# Mutating a Nanobody Against a HicB Family Antitoxin

The target is a type II toxin-antitoxin system HicB family antitoxin from unclassified Caudoviricetes.

Target sequence: MKDSYSTIEVEVLLNEKLQYMGVFGSIRWSEADSCWHGKILGTKHLITYEGDSFEELKRSFKEVVEFTLDRYS

Starting nanobody, numbered sequentially: QVQLVESGGSLVQPGGSLRLSCAASGRTSRLLEVGWFRQAPGKEREFVAAIKKRTGAANYADSAKGRFTLSRDNTKNTVYLQMNSLKPDDTAVYYCAAAILLADPANQGWYKYWGQGTQVTVSS

Computed backbone of the complex, before any changes:
Amino acid sequence: MKDSYSTIEVEVLLNEKLQYMGVFGSIRWSEADSCWHGKILGTKHLITYEGDSFEELKRSFKEVVEFTLDRYS
Amino acid sequence: QVQLVESGGSLVQPGGSLRLSCAASGRTSRLLEVGWFRQAPGKEREFVAAIKKRTGAANYADSAKGRFTLSRDNTKNTVYLQMNSLKPDDTAVYYCAAAILLADPANQGWYKYWGQGTQVTVSS
């Protein structure tokens, strides 16, 4: 879990998961595509994000969470 | 942040060909997929085709398979829709759309950015 004074930024959890605004996502590396990628967890839709670096992956995850929350909130 | 501009729409005869372009500008590095949709008068907007930016893998609607081909030039941030064997039923405004995520490419709700559209008219 996040610390008790968490900010509005992406967290990397010990299980190699991302967390932002209560939404979780996986972290994977693709050898074939030479990129990081992941999927949003806990949703009925298969939604994935990706980035060329781990920092880009986190930014991608954040934007995807914001986009999806706007559509399903 | 991201602007999409379609071009290449015109009047053509049945059986003719057109190439549409979708040029993206702004913060394009986060775009993961570009799709084409079309809307004929009085009809709902429908999926035509989409291409994944990283891999070039494309998905086509049944009405487009065998006649339309997507390609990309990532150095120009441009996607091309080559349309061959055009029919009057292909008459529509064609819209380019871009997504920051990958999901069902035929679902227009997953596309964050949209262009203004380019008119394609297939008529004698």

Every structure and outcome here comes from computational prediction rather than measurement.

## Trial 1: L102→F

The binder's L102, in CDR3, forms a backbone-to-backbone hydrogen bond with target T48. L102→F seems to leave predicted affinity intact, so the parent sequence, meaning the best design so far, stays unchanged.

F102 keeps the bond and packs against target E50, while binder R30 gains a salt bridge to target E56. The larger side chain is probably tolerated because it leaves the backbone pairing undisturbed.

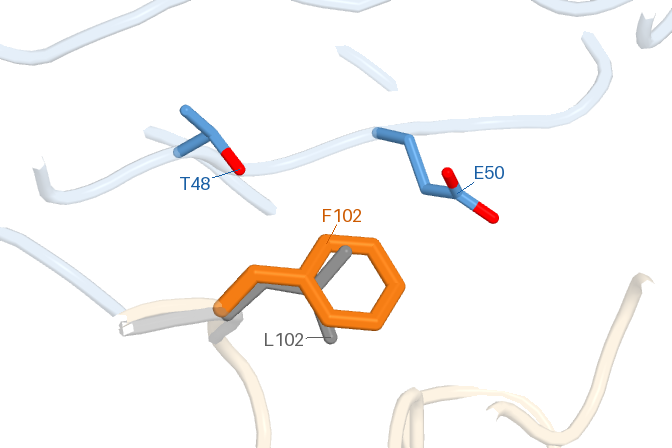
L102→F beside target T48 and E50, with the old side chain gray, the new one orange and target residues blue. Here and below, any dashes link polar atoms that lie close in one sampled model; the text counts only contacts that most of the models share.

## Trial 2: Y111→H

The binder's Y111, in CDR3, only grazes target F67 and R71. The Y111→H variant is predicted to be a far weaker binder than the parent sequence.

It has no reliable modelled position on the target. Such light contacts do not explain the loss; tyrosine may instead support the loop's shape.

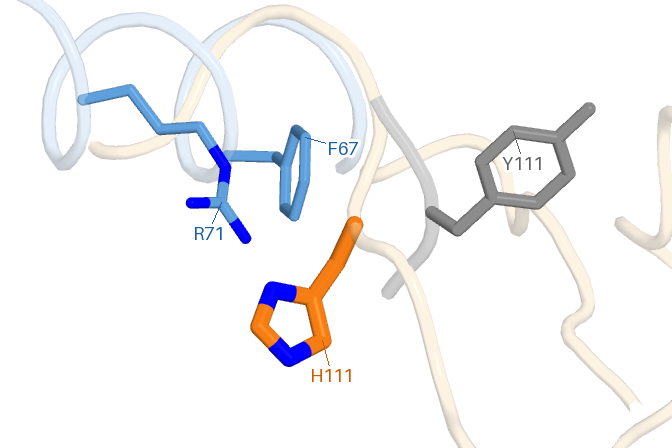
Y111→H overlaid on the parent's pose, near target F67 and R71.

## Trial 3: I100→L

In CDR3, I100 rests against E63 and V64 of a target helix. The binder carrying I100→L greatly underperforms the parent sequence in computed binding.

No convincing complex emerges. Leucine matches isoleucine in size but branches farther from the backbone, suggesting that shape matters here as well as hydrophobicity.

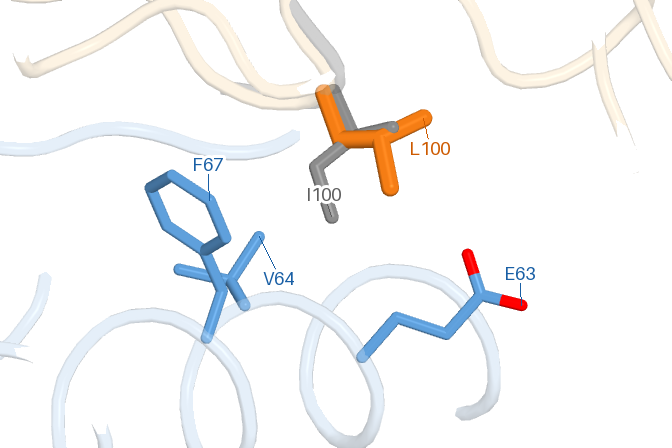
I100→L overlaid on the parent's pose, near target E63, V64 and F67.

## Trial 4: Y111→V

This mutation puts a small, branched side chain where the binder's tyrosine brushes target F67 and R71. Y111→V appears highly detrimental to predicted binding.

The binder's placement becomes uncertain. Since neither histidine nor valine substitutes, the loop may need tyrosine's larger ring or its hydroxyl.

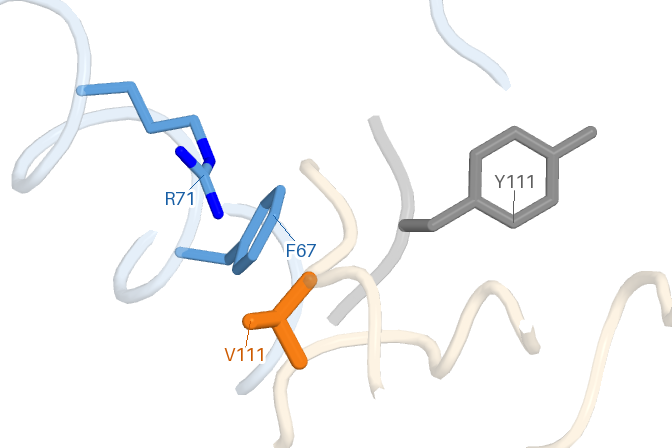
Y111→V overlaid on the parent's pose, near target F67 and R71.

## Trial 5: L32→I, R54→F and L101→A

In CDR1, L32 touches target Y49 and E50. In CDR2, R54 meets target C35 and forms salt bridges with E50 and D52. In CDR3, L101 lies against target I47, V64 and F67. The modelled complex bearing L32→I, R54→F and L101→A is likely much looser than with the parent sequence.

Its contacts cannot be read reliably. Lost charge pairing and reduced hydrophobic bulk are both plausible causes, but the trial cannot separate them.

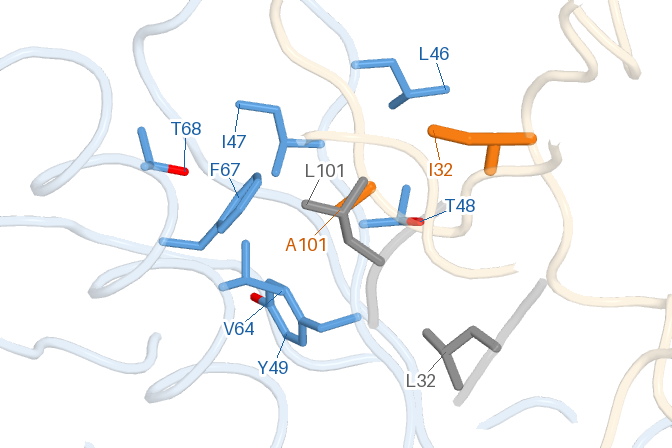
L101→A and L32→I with target L46, I47, T48, Y49, V64, F67 and T68.

## Trial 6: L102→M, G109→A and Y111→M

The backbones of binder L102 and G109 hydrogen-bond to target T48 and R71 respectively, while binder Y111 skims target F67 and R71. The binder bearing L102→M, G109→A and Y111→M is expected to stick far worse than the parent sequence.

No dependable pose results. Earlier trials make losing Y111 a suspect, although the other mutations may contribute.

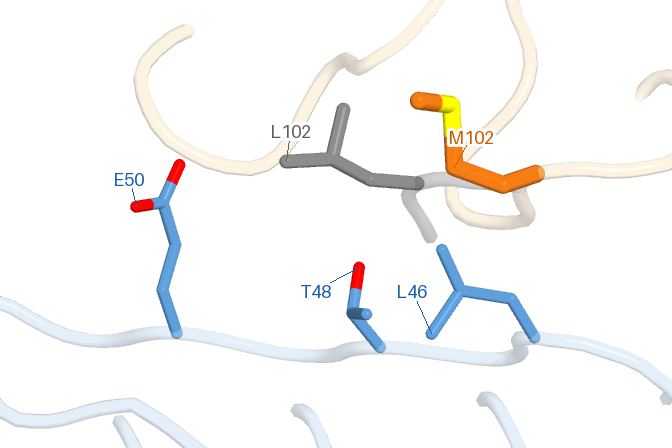
L102→M with target L46, T48 and E50.

## Trial 7: L102→D

Binder L102 pairs its backbone with T48 on a target strand. L102→D seems to diminish predicted affinity sharply.

The variant cannot be placed with confidence. Aspartate may be repelled by nearby target E50, and it generally suits strand pairing less well than leucine or phenylalanine.

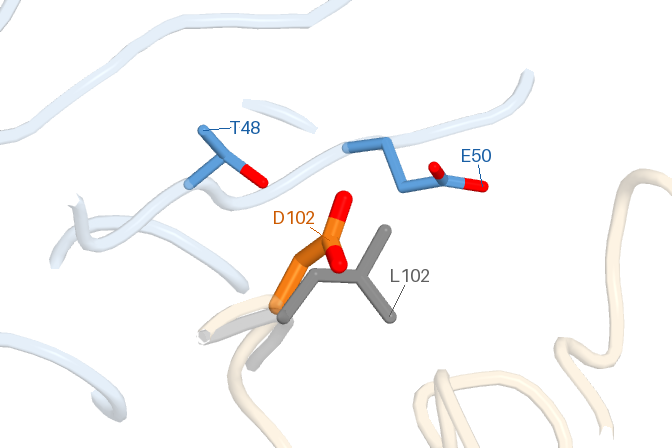
L102→D overlaid on the parent's pose, near target T48 and E50.

## Trial 8: G109→Q

In CDR3, G109 hydrogen-bonds through its backbone to target R71. The G109→Q variant is predicted to be a stronger binder than the parent sequence, and takes its place.

Q109 makes the same bond, so contacts do not explain the gain. Replacing flexible glycine may steady the loop.

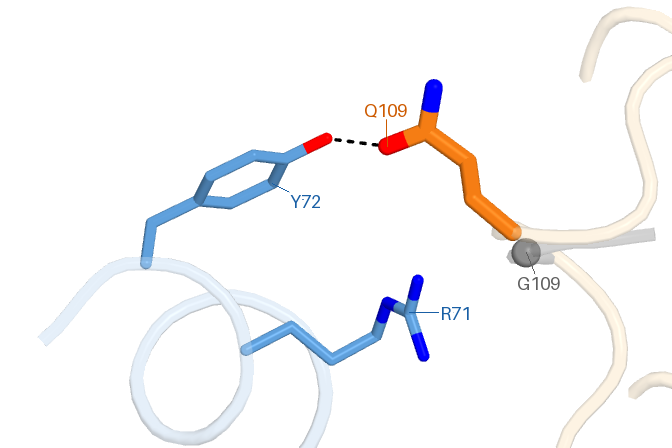
G109→Q with target R71 and Y72.

## Trial 9: A99→S

The binder's A99, in CDR3, has no lasting contact with the target. Carrying A99→S, the binder roughly matches the parent sequence in computed binding, and the mutation is not kept.

Serine makes no steady contact either, which may be why its added hydroxyl matters little.

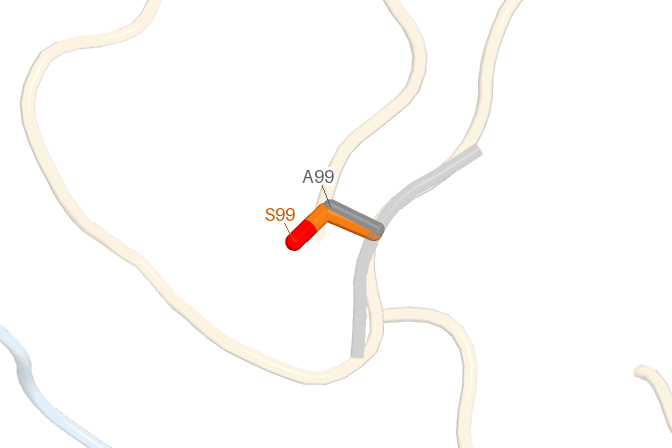
A99→S, with no target residue close enough to draw.

## Trial 10: L101→Y

Binder L101 sits against the hydrophobic patch of target I47, V64 and F67. L101→Y appears severely detrimental to modelled binding.

No trustworthy arrangement is found. Tyrosine's rigid ring and polar tip may fit poorly where the target's loop and helix meet.

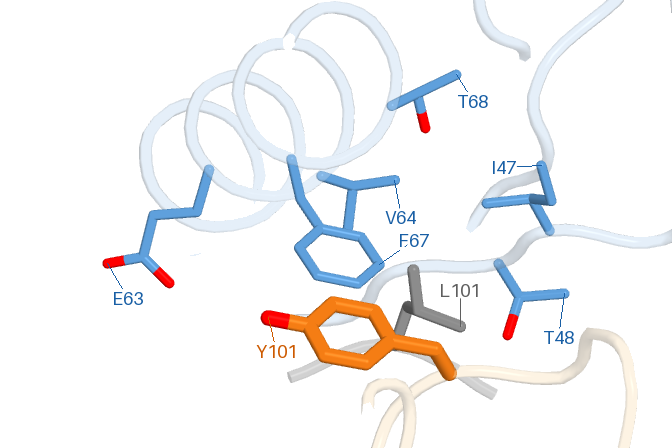
L101→Y with target I47, T48, E63, V64, F67 and T68.

## Trial 11: I100→P

Binder I100 leans on target E63 and V64. The predicted complex bearing I100→P is likely far looser than with the parent sequence.

Its geometry is uncertain. Proline changes the packing surface and restricts the backbone, which could displace the neighboring CDR3 residues too.

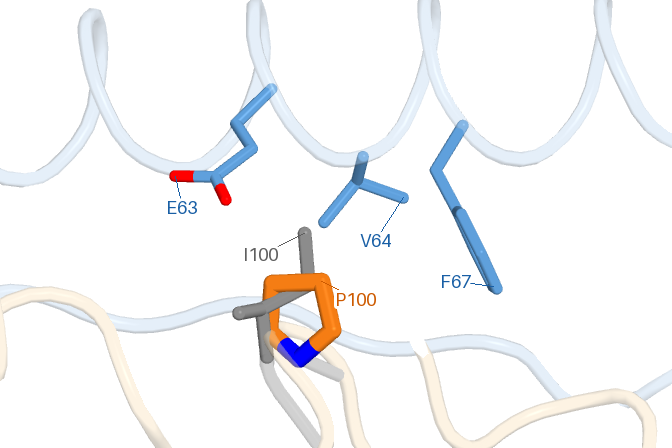
I100→P with target E63, V64 and F67.

## Trial 12: L102→I, N107→D and Q108→E

Within CDR3, L102 bonds to the backbone of target T48, while N107 and Q108 make no consistent target contact. The binder bearing L102→I, N107→D and Q108→E is expected to stick better than the parent sequence, and all three mutations carry forward.

I102 keeps the pairing and adds a backbone hydrogen bond to T48; D107 and E108 still lack steady contacts. Binder R54 gains packing against target E50, while binder R27 loses its salt bridge to target E63. Isoleucine's preference for strand geometry may help, but no mutation can be credited alone.

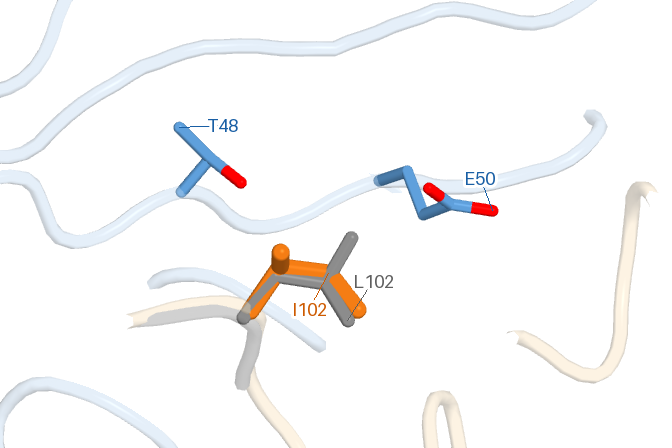
L102→I with target T48 and E50.

## Trial 13: L101→I, I102→R and Q109→L

Binder L101 covers target I47, V64 and F67, and binder I102 bonds to target T48. In the current parent's model, Q109 only brushes target H45, F67, R71 and Y72. Together, L101→I, I102→R and Q109→L seem to diminish predicted affinity greatly.

No clear binding mode remains. Altered packing, the new charge or the loss of glutamine could each be responsible.

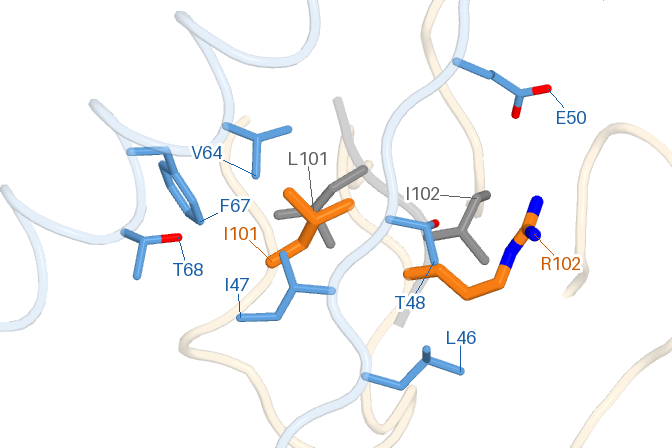
L101→I and I102→R with target L46, I47, T48, E50, V64, F67 and T68.

## Trial 14: R30→G

In CDR1, R30 packs against target R59 and E63, forming a salt bridge with E63 but lying near R59's like charge. The R30→G variant is a stronger predicted binder than the parent sequence and becomes the new parent.

G30 makes no steady contact. However, binder R27 regains its salt bridge to target E63, and binder W110 gains packing against target T68 and R71. Removing arginine plausibly relieves repulsion while leaving E63 free to pair with R27.

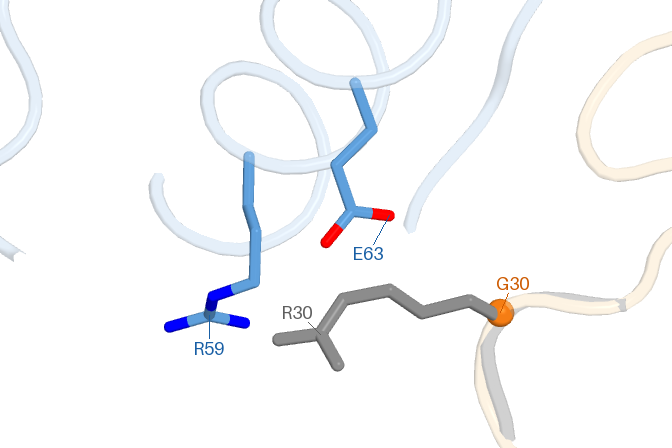
R30→G with target R59 and E63.

## Trial 15: R27→P, L32→V and I100→S

Binder R27 pairs with target E63, binder L32 touches target E50, and binder I100 now contacts target E63, V64 and F67. The binder carrying R27→P, L32→V and I100→S falls far short of the parent sequence in computed binding.

Its placement is unreliable. The mutations remove a charge partner and shrink two hydrophobic side chains, and any of these changes might matter.

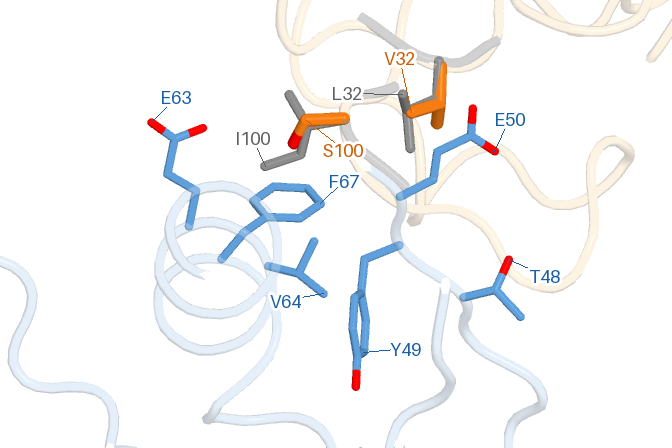
I100→S and L32→V overlaid on the parent's pose, near target T48, Y49, E50, E63, V64 and F67.

## Trial 16: L101→I

Binder L101 still nestles against target I47, V64 and F67. On its own, L101→I appears strongly detrimental to predicted binding.

The model settles on no credible pose. With both tyrosine and the equally sized isoleucine disfavored, this patch seems to prefer leucine's particular shape.

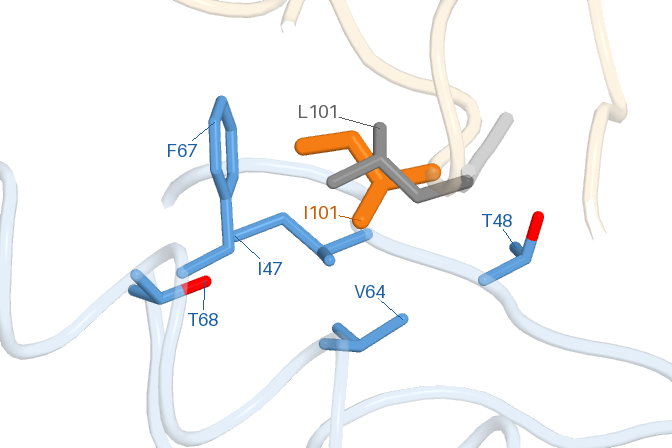
L101→I with target I47, T48, V64, F67 and T68.

## Trial 17: K112→F

In CDR3, K112 lies against target F67. The modelled complex bearing K112→F is likely much looser than with the parent sequence.

No new contacts can be assigned confidently. Lysine's flexible chain can pack on a ring while its charge stays in water, an arrangement phenylalanine may be unable to replace.

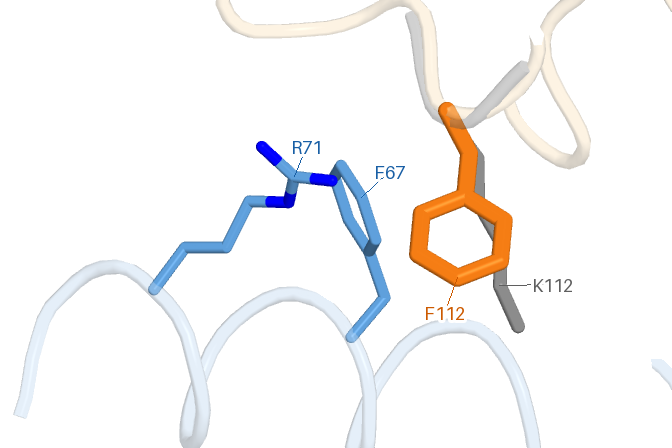
K112→F with target F67 and R71.

## Trial 18: R54→G, T55→A and I100→V

Binder R54 packs against target C35 and E50 and forms salt bridges with E50 and D52. Its neighbor T55 grazes target D33, while binder I100 meets target E63, V64 and F67. The binder bearing R54→G, T55→A and I100→V is expected to stick far worse than the parent sequence.

Its pose is unresolved. Lost salt bridges and reduced packing on the helix are reasonable explanations, though neither is isolated.

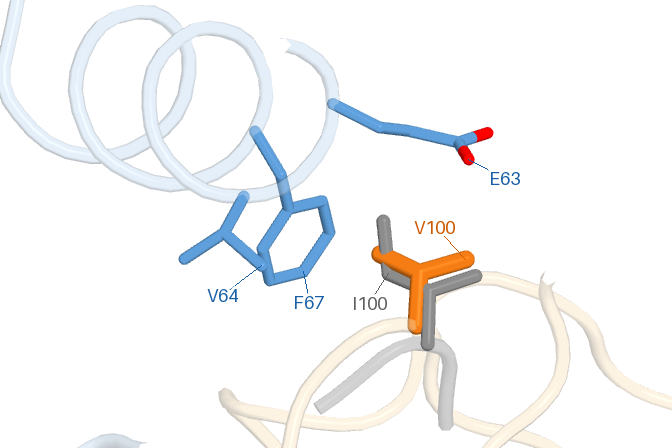
I100→V with target E63, V64 and F67.

## The resulting design

The best design comes from trial 14 and carries R30→G, L102→I, N107→D, Q108→E and G109→Q. It is predicted to bind far better than the starting nanobody, with a confidently modelled interface.

Final sequence: QVQLVESGGSLVQPGGSLRLSCAASGRTSGLLEVGWFRQAPGKEREFVAAIKKRTGAANYADSAKGRFTLSRDNTKNTVYLQMNSLKPDDTAVYYCAAAILIADPADEQWYKYWGQGTQVTVSS

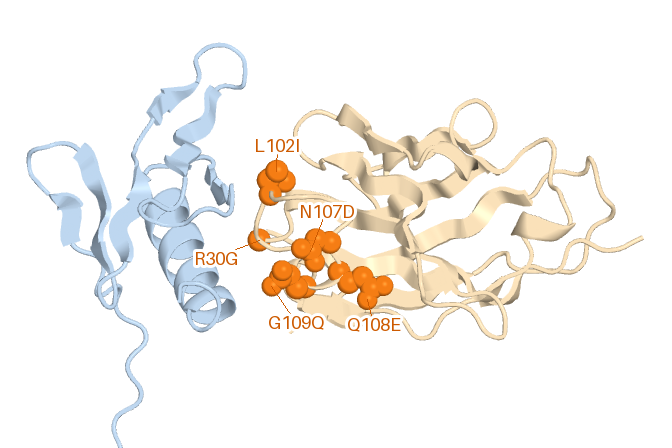
The whole final complex, with the target pale blue, the binder pale orange and side chains that differ from the start as orange spheres.

## What this target wants from a binder

The predictions favor a precisely shaped hydrophobic CDR3. Isoleucine at binder position 100 and leucine at 101 together cover target I47, E63, V64 and F67. Around them, binder A103 meets target I47, binder W110 spans target H45, I47, T68 and R71, and binder K112 rests on target F67.

For backbone bonding to target T48, the predictions favor a hydrophobic residue at binder position 102. At position 109, which bonds to target R71, they prefer glutamine to glycine. Positive charge appears useful where binder R54 meets target E50 and D52 and binder R27 meets target E63, although neither arginine is mutated alone. Near target R59, glycine is favored over arginine at binder position 30.

The predictions argue against reshaping binder I100 or L101, even conservatively, and against aspartate at 102 or phenylalanine at 112. They also favor keeping binder Y111, which seems to matter despite making so little contact with the target.